Biochemist: The target is a LuxR family transcriptional regulator from Streptomycetaceae: MRTIYLDSVRANRPTVEHADWLTRLGGRVSTVPTLPTRMILMDRRIAMISVSSDDTAAGAVLLTGQGTLTALCALFETTWEAAQPLGHLVPTDPNGLTGQQAAALRLLAEGHTDETTAKRLGVSHRTARRIASEPMDRLSARNRFEAGVRAVQRGWLPTRP

The starting minibinder is: SSEEELNEYQEEILDIFVNQLLEGASKKYKERIKKEGRKIYKELKKERGGKPVDFDVMIQESENSPFFP

Structural biologist: Every structure and change in binding here is predicted, not measured.

Biochemist: Weaker or stronger: the binder with E36M+M58V+F67Q+F68L?

Structural biologist: Much weaker, by prediction. In the binder's strand, valine at 58 keeps methionine's backbone hydrogen bonding to target M39 but no longer reaches target P36 or T79. Loop residue 67 gives up target Y5, T15 and H18 for P14. Binder M36 gains target L62, and L68 gains target T15 and H18, evidently without compensating. Lost nonpolar contact is a plausible cause, though no substitution is isolated.

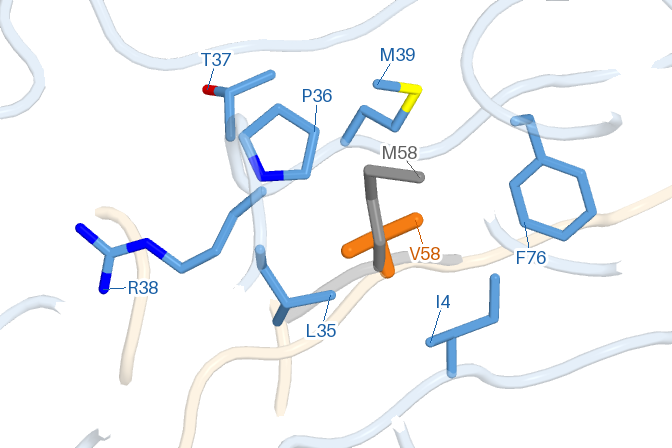
M58V near target L35, P36, M39 and F76, with the old side chain gray, the new one orange and target residues blue. In every panel, a dashed line is a polar contact in that particular model; the text follows the consensus of the predictions, so the two can differ.

Biochemist: Is L22Y+D56P expected to enhance or reduce affinity?

Structural biologist: To reduce it sharply, and no reliable bound arrangement emerges. Originally, L22 in the binder's first helix lies against target G59 and A60, while strand residue D56 forms a salt bridge with target R2 and backbone hydrogen bonds with target L41. Proline lacks both the charge and the backbone NH, so it may disrupt strand pairing, but tyrosine could contribute too.

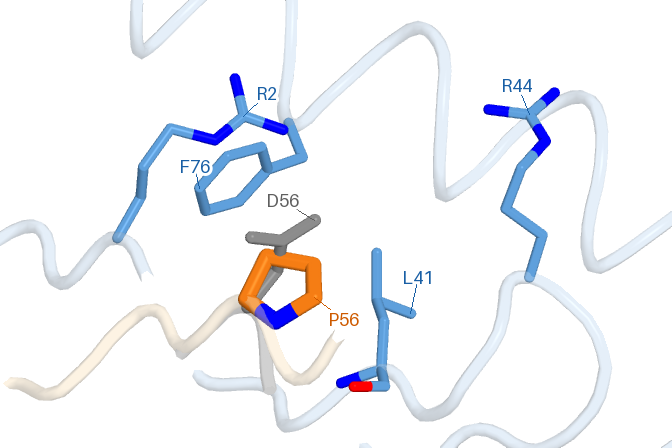
D56P with target R2, L41, R44 and F76.

Biochemist: How would you describe the impact of L14F+V18Y+L22I+E23R on binding?

Structural biologist: Negligible, the prediction suggests. Along the binder's first helix, F14 remains peripheral, Y18 meets target M48 as valine did, and I22 keeps target G59 but loses A60. Loop residue R23 adds hydrogen bonds with target T56 and A57, while binder Q20 loses one to target R38. Gains and losses may cancel.

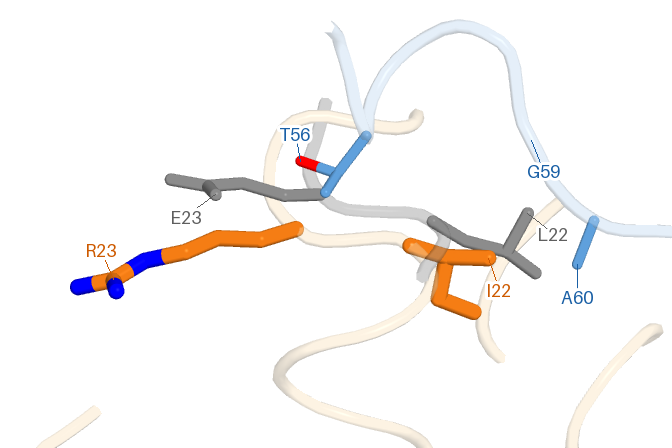
L22I and E23R with target T56, G59 and A60.

Biochemist: How does E5D+E36F+E47L+M58F alter recognition of the target?

Structural biologist: Predicted recognition worsens. The shorter D5, in the binder's first helix, loses target L25, and L47, in the second, cannot keep glutamate's salt bridge with target R45. Binder F36 gains target L62, and F58 adds target T37 and L75. Extra nonpolar contact apparently fails to offset the losses, or the ring at 58 fits poorly.

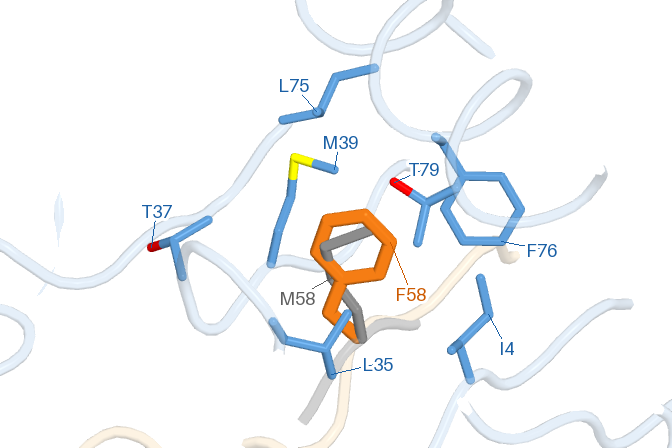
M58F among target L35, T37, M39, L75 and F76.

Biochemist: Does L22Y+L44V bind more strongly than the running best?

Structural biologist: No, modelled binding weakens greatly. Binder Y22 keeps target G59 and A60 and even hydrogen-bonds to the A60 backbone. In the binder's second helix, the shorter V44 retains target I46 but loses M42. Both variants containing L22Y fare badly, which casts suspicion on the bulky ring, though it never appears alone.

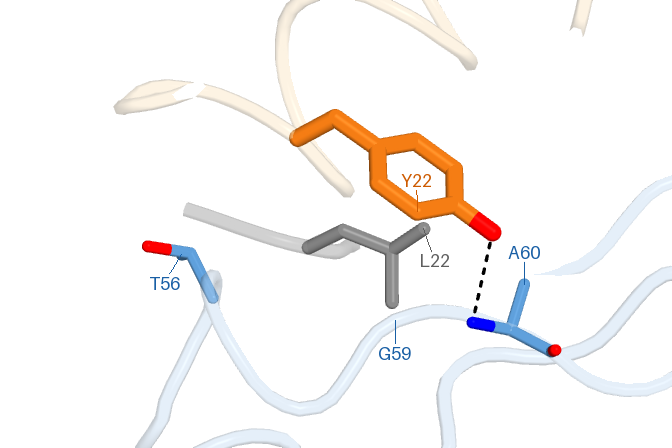
L22Y beside target T56, G59 and A60.

Biochemist: Is the binder weaker or stronger with L22P+E36A?

Structural biologist: Weaker, in the model. Binder residue 22 moves from target G59 and A60 to A58, and A36 loses glutamate's marginal touch on target L62. Nearby, binder F17 loses target M39 and binder L21 loses target I49. Proline may distort the end of the first helix, shifting its neighbours.

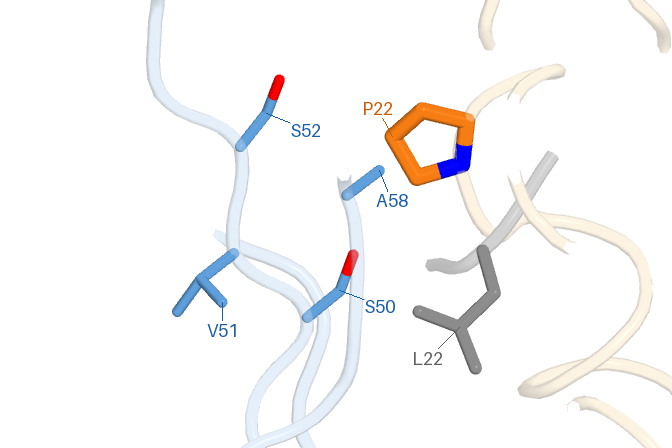
L22P near target S50, V51, S52 and A58, with the old binder laid onto the new pose.

Biochemist: Should L6I+L21Y+V57I+E61D raise or lower affinity?

Structural biologist: Neither is expected. In the binder's first helix, I6 settles against target L25, while Y21 keeps target R38 but loses M48, I49 and S50. Strand residue I57 preserves backbone pairing with target R2 and I4 and adds T3; loop residue D61 stays peripheral. Isoleucine, β-branched like valine, plausibly suits the strand equally well.

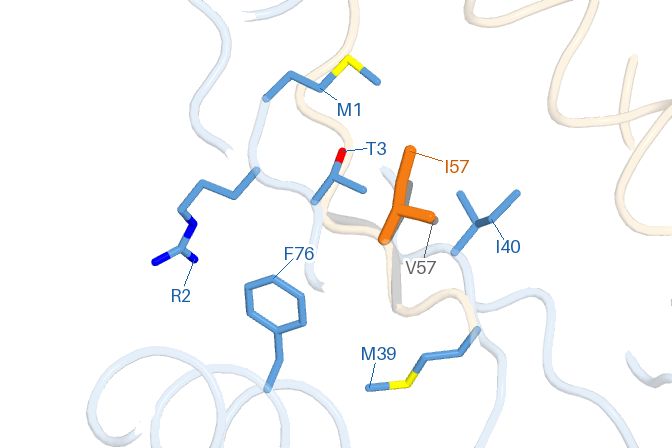
V57I with target R2, T3 and I40.

Biochemist: What impact does L6F+L21V+V53F+Q60H have?

Structural biologist: Little, most likely, on predicted binding. The larger binder F6 reaches target M1, L22 and L25, while the smaller V21 loses target M48 and I49. In the loops flanking the binder's strand, F53 loses target M42, and H60 gains target L35 but drops glutamine's hydrogen bond to the target backbone. These look like offsetting trades.

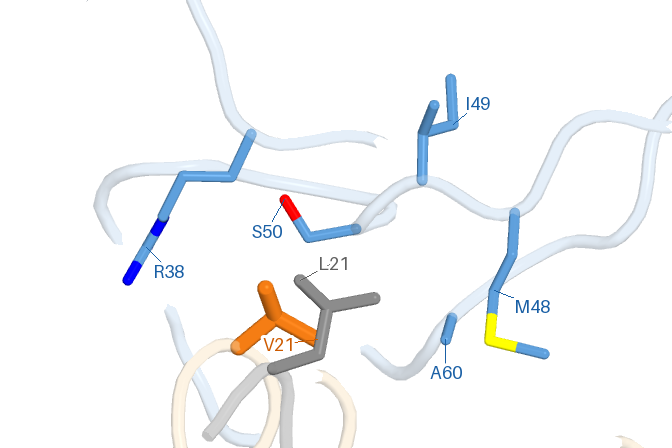
L21V facing target R38, M48, I49 and S50.

Biochemist: What does D54R+D56E+I59Q+Q60I do to recognition?

Structural biologist: Predicted recognition improves, making this the running best. Binder E56 keeps the salt bridge with target R2 and adds one with R44, plausibly through its longer reach. Binder I60 adds target L35 and T37, offering more nonpolar surface than glutamine. R54 and Q59 preserve their predecessors' backbone pairing with target D43 and I4, respectively. Positions 56 and 60 offer the clearest explanations, but credit belongs to the group.

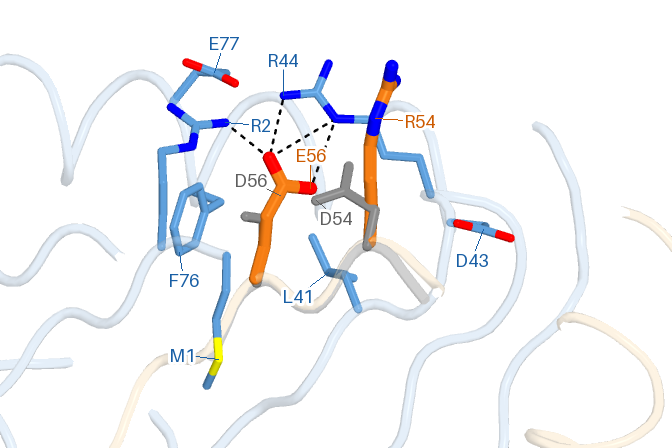
D56E and D54R with target R2, L41, D43 and R44.

Biochemist: Does I60P+F67L outdo that new running best?

Structural biologist: No, computed binding roughly matches it. Binder P60 retains target L6, L35 and R38, losing T37 and a hydrogen bond to R38. Binder L67 keeps target T15 and exchanges P14 and H18 for Y5. Both loop positions remain nonpolar, which may be enough.

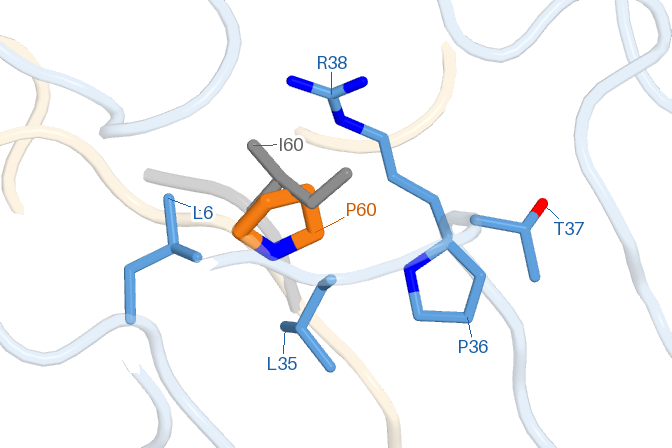
I60P beside target L6, L35, T37 and R38.

Biochemist: Weaker or stronger with E36D+E63G?

Structural biologist: Neither, as predicted. Binder residue 36 only grazes target L62 with either acid. Loop residue E63 merely brushes target G122, V123 and S124, and glycine makes no lasting contact. There seems little to lose at either position in this design.

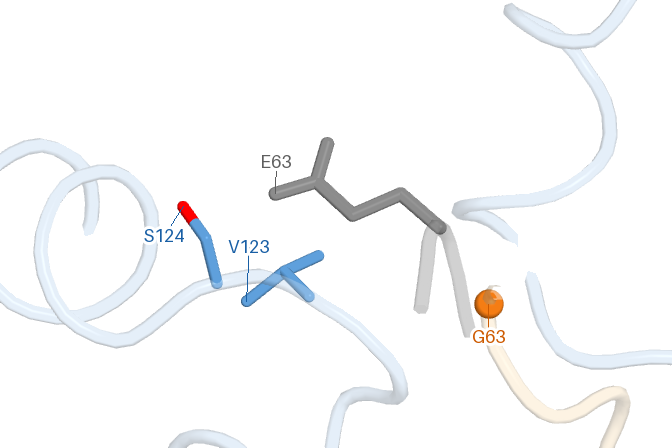
E63G near target V123 and S124.

Biochemist: Is F17V+A25N+E56V+M58Y expected to enhance affinity or reduce it?

Structural biologist: A large reduction is expected, with no dependable pose to inspect. In the running best, binder F17 rests on target M39 and I40, and loop residue A25 skims target A57. Valine at 56 cannot form the salt bridges with target R2 and R44, and tyrosine may crowd the hydrophobic pocket holding binder M58. Several of these could contribute.

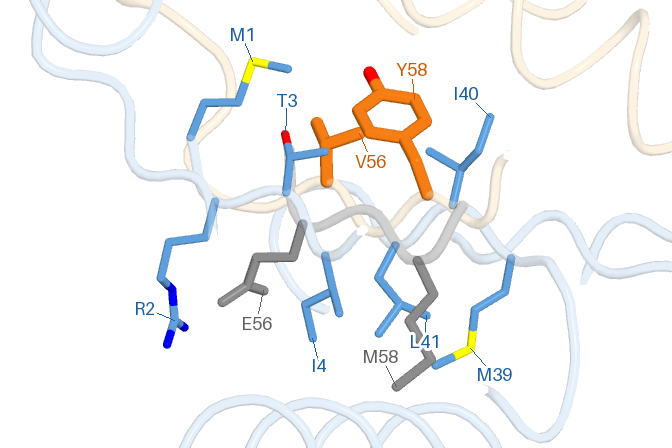
M58Y and E56V with target R2, I4, M39 and L41.

Biochemist: How would you rate the impact of E5Q+Y9M+F17V+V53H?

Structural biologist: Strongly negative, the model suggests. In the binder's first helix, Q5 and M9 keep target L25 and W21, respectively, but V17 loses target M39, retaining I40. Binder H53 loses target M42 while hydrogen-bonding to D43. Both variants with F17V fare very poorly, so the ring probably fills space that valine cannot, although other substitutions accompany it each time.

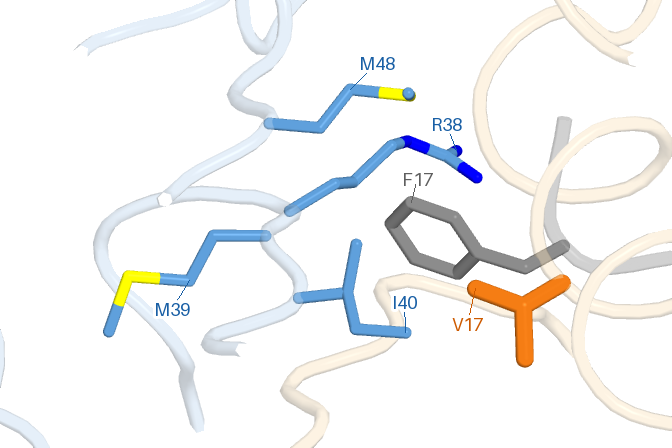
F17V facing target R38, M39, I40 and M48.

Biochemist: How does I16V+E61V affect recognition?

Structural biologist: It improves in the prediction, and this becomes the running best. V16, in the binder's first helix, only grazes target H18, where isoleucine had no persistent contact. Loop residue V61 touches target V9 as glutamate did, but is a better chemical match for that nonpolar neighbour. Binder E63 also gains target S8 and hydrogen bonds with G122 and T127, so the loop may settle better. Neither substitution is isolated.

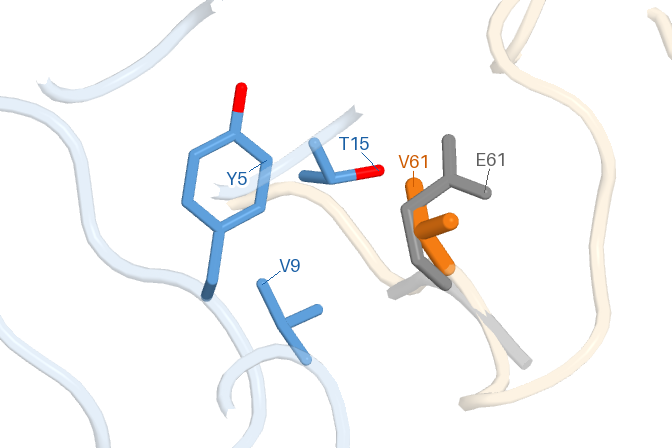
E61V with target Y5, V9 and T15.

Biochemist: Does E23P+M58L bring stronger binding than this running best?

Structural biologist: No, predicted binding weakens. In the loop after the binder's first helix, P23 still touches target T56 but loses the backbone hydrogen bond to it. Binder L58 keeps its strand pairing and gains target I4, while losing P36 and L75. Either a stiffened loop or altered pocket filling could be responsible.

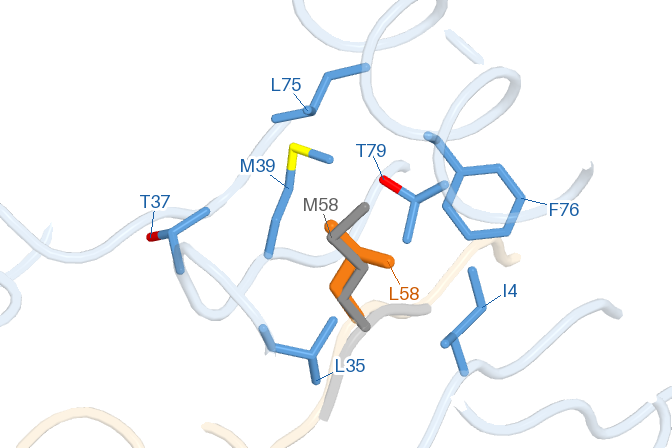
M58L among target I4, L35, M39, L75 and F76.

Biochemist: And with M58L+F67L, weaker or stronger?

Structural biologist: Neither, by prediction. Binder L58 makes the same contacts as in the previous variant, and L67 keeps target H18 but loses P14. Leucine thus appears tolerable at 58, pointing to E23P as the likelier cause of the previous decline.

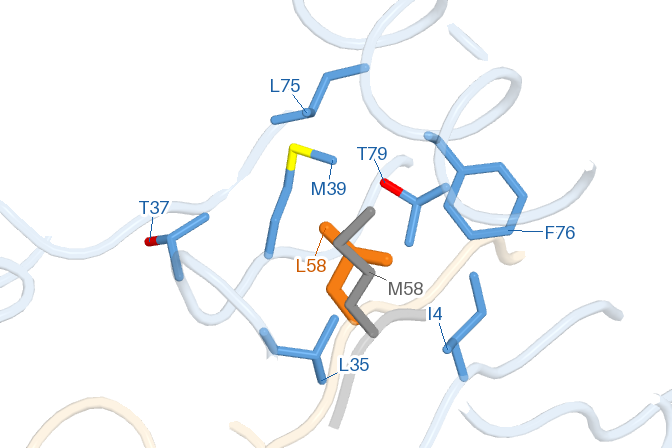
M58L with target L35, M39, F76 and T79.

Biochemist: Which design is best overall?

Structural biologist: The one carrying D54R+D56E+I59Q+Q60I and then I16V+E61V, predicted to bind better than the start, with a confidently modelled interface: SSEEELNEYQEEILDVFVNQLLEGASKKYKERIKKEGRKIYKELKKERGGKPVRFEVMQIVSENSPFFP

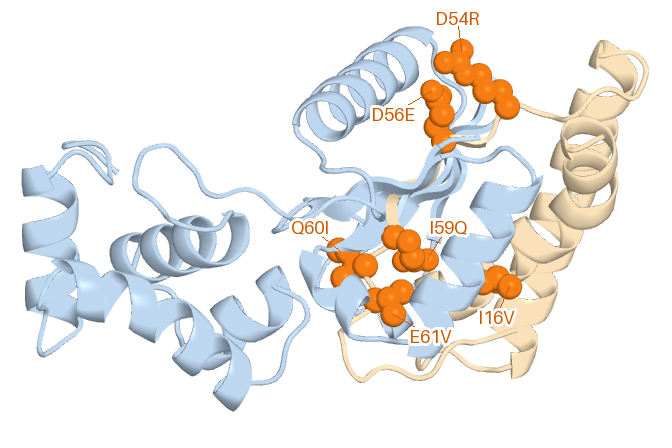
The whole final complex, with the target pale blue, the binder pale orange and side chains that differ from the start as orange spheres.

Biochemist: So what does this target want from a binder?

Structural biologist: The predictions favor a binder strand, with its lead-in spanning residues 54 to 59, whose backbone pairs with target R2 and I4 on one side and M39, L41 and D43 on the other. They favor glutamate at binder 56, reaching target R2 and R44, and methionine or leucine at 58, against target L35, M39, F76 and T79. Nonpolar residues suit binder loop positions 60, 61 and 67.

On the binder's helices, they favor keeping F17 against target M39 and I40, leucine or isoleucine at 22 beside target G59, L44 against target M42 and I46, and the salt bridges from E47 and R48 to target R45 and D43. Binder positions 6 and 21 seem more forgiving.

They disfavor proline at binder 22, 23 or 56, tyrosine at 22, valine at 17, loss of the acid at 56, and valine or aromatic rings at 58. Because substitutions always come in groups, each of these preferences remains an inference.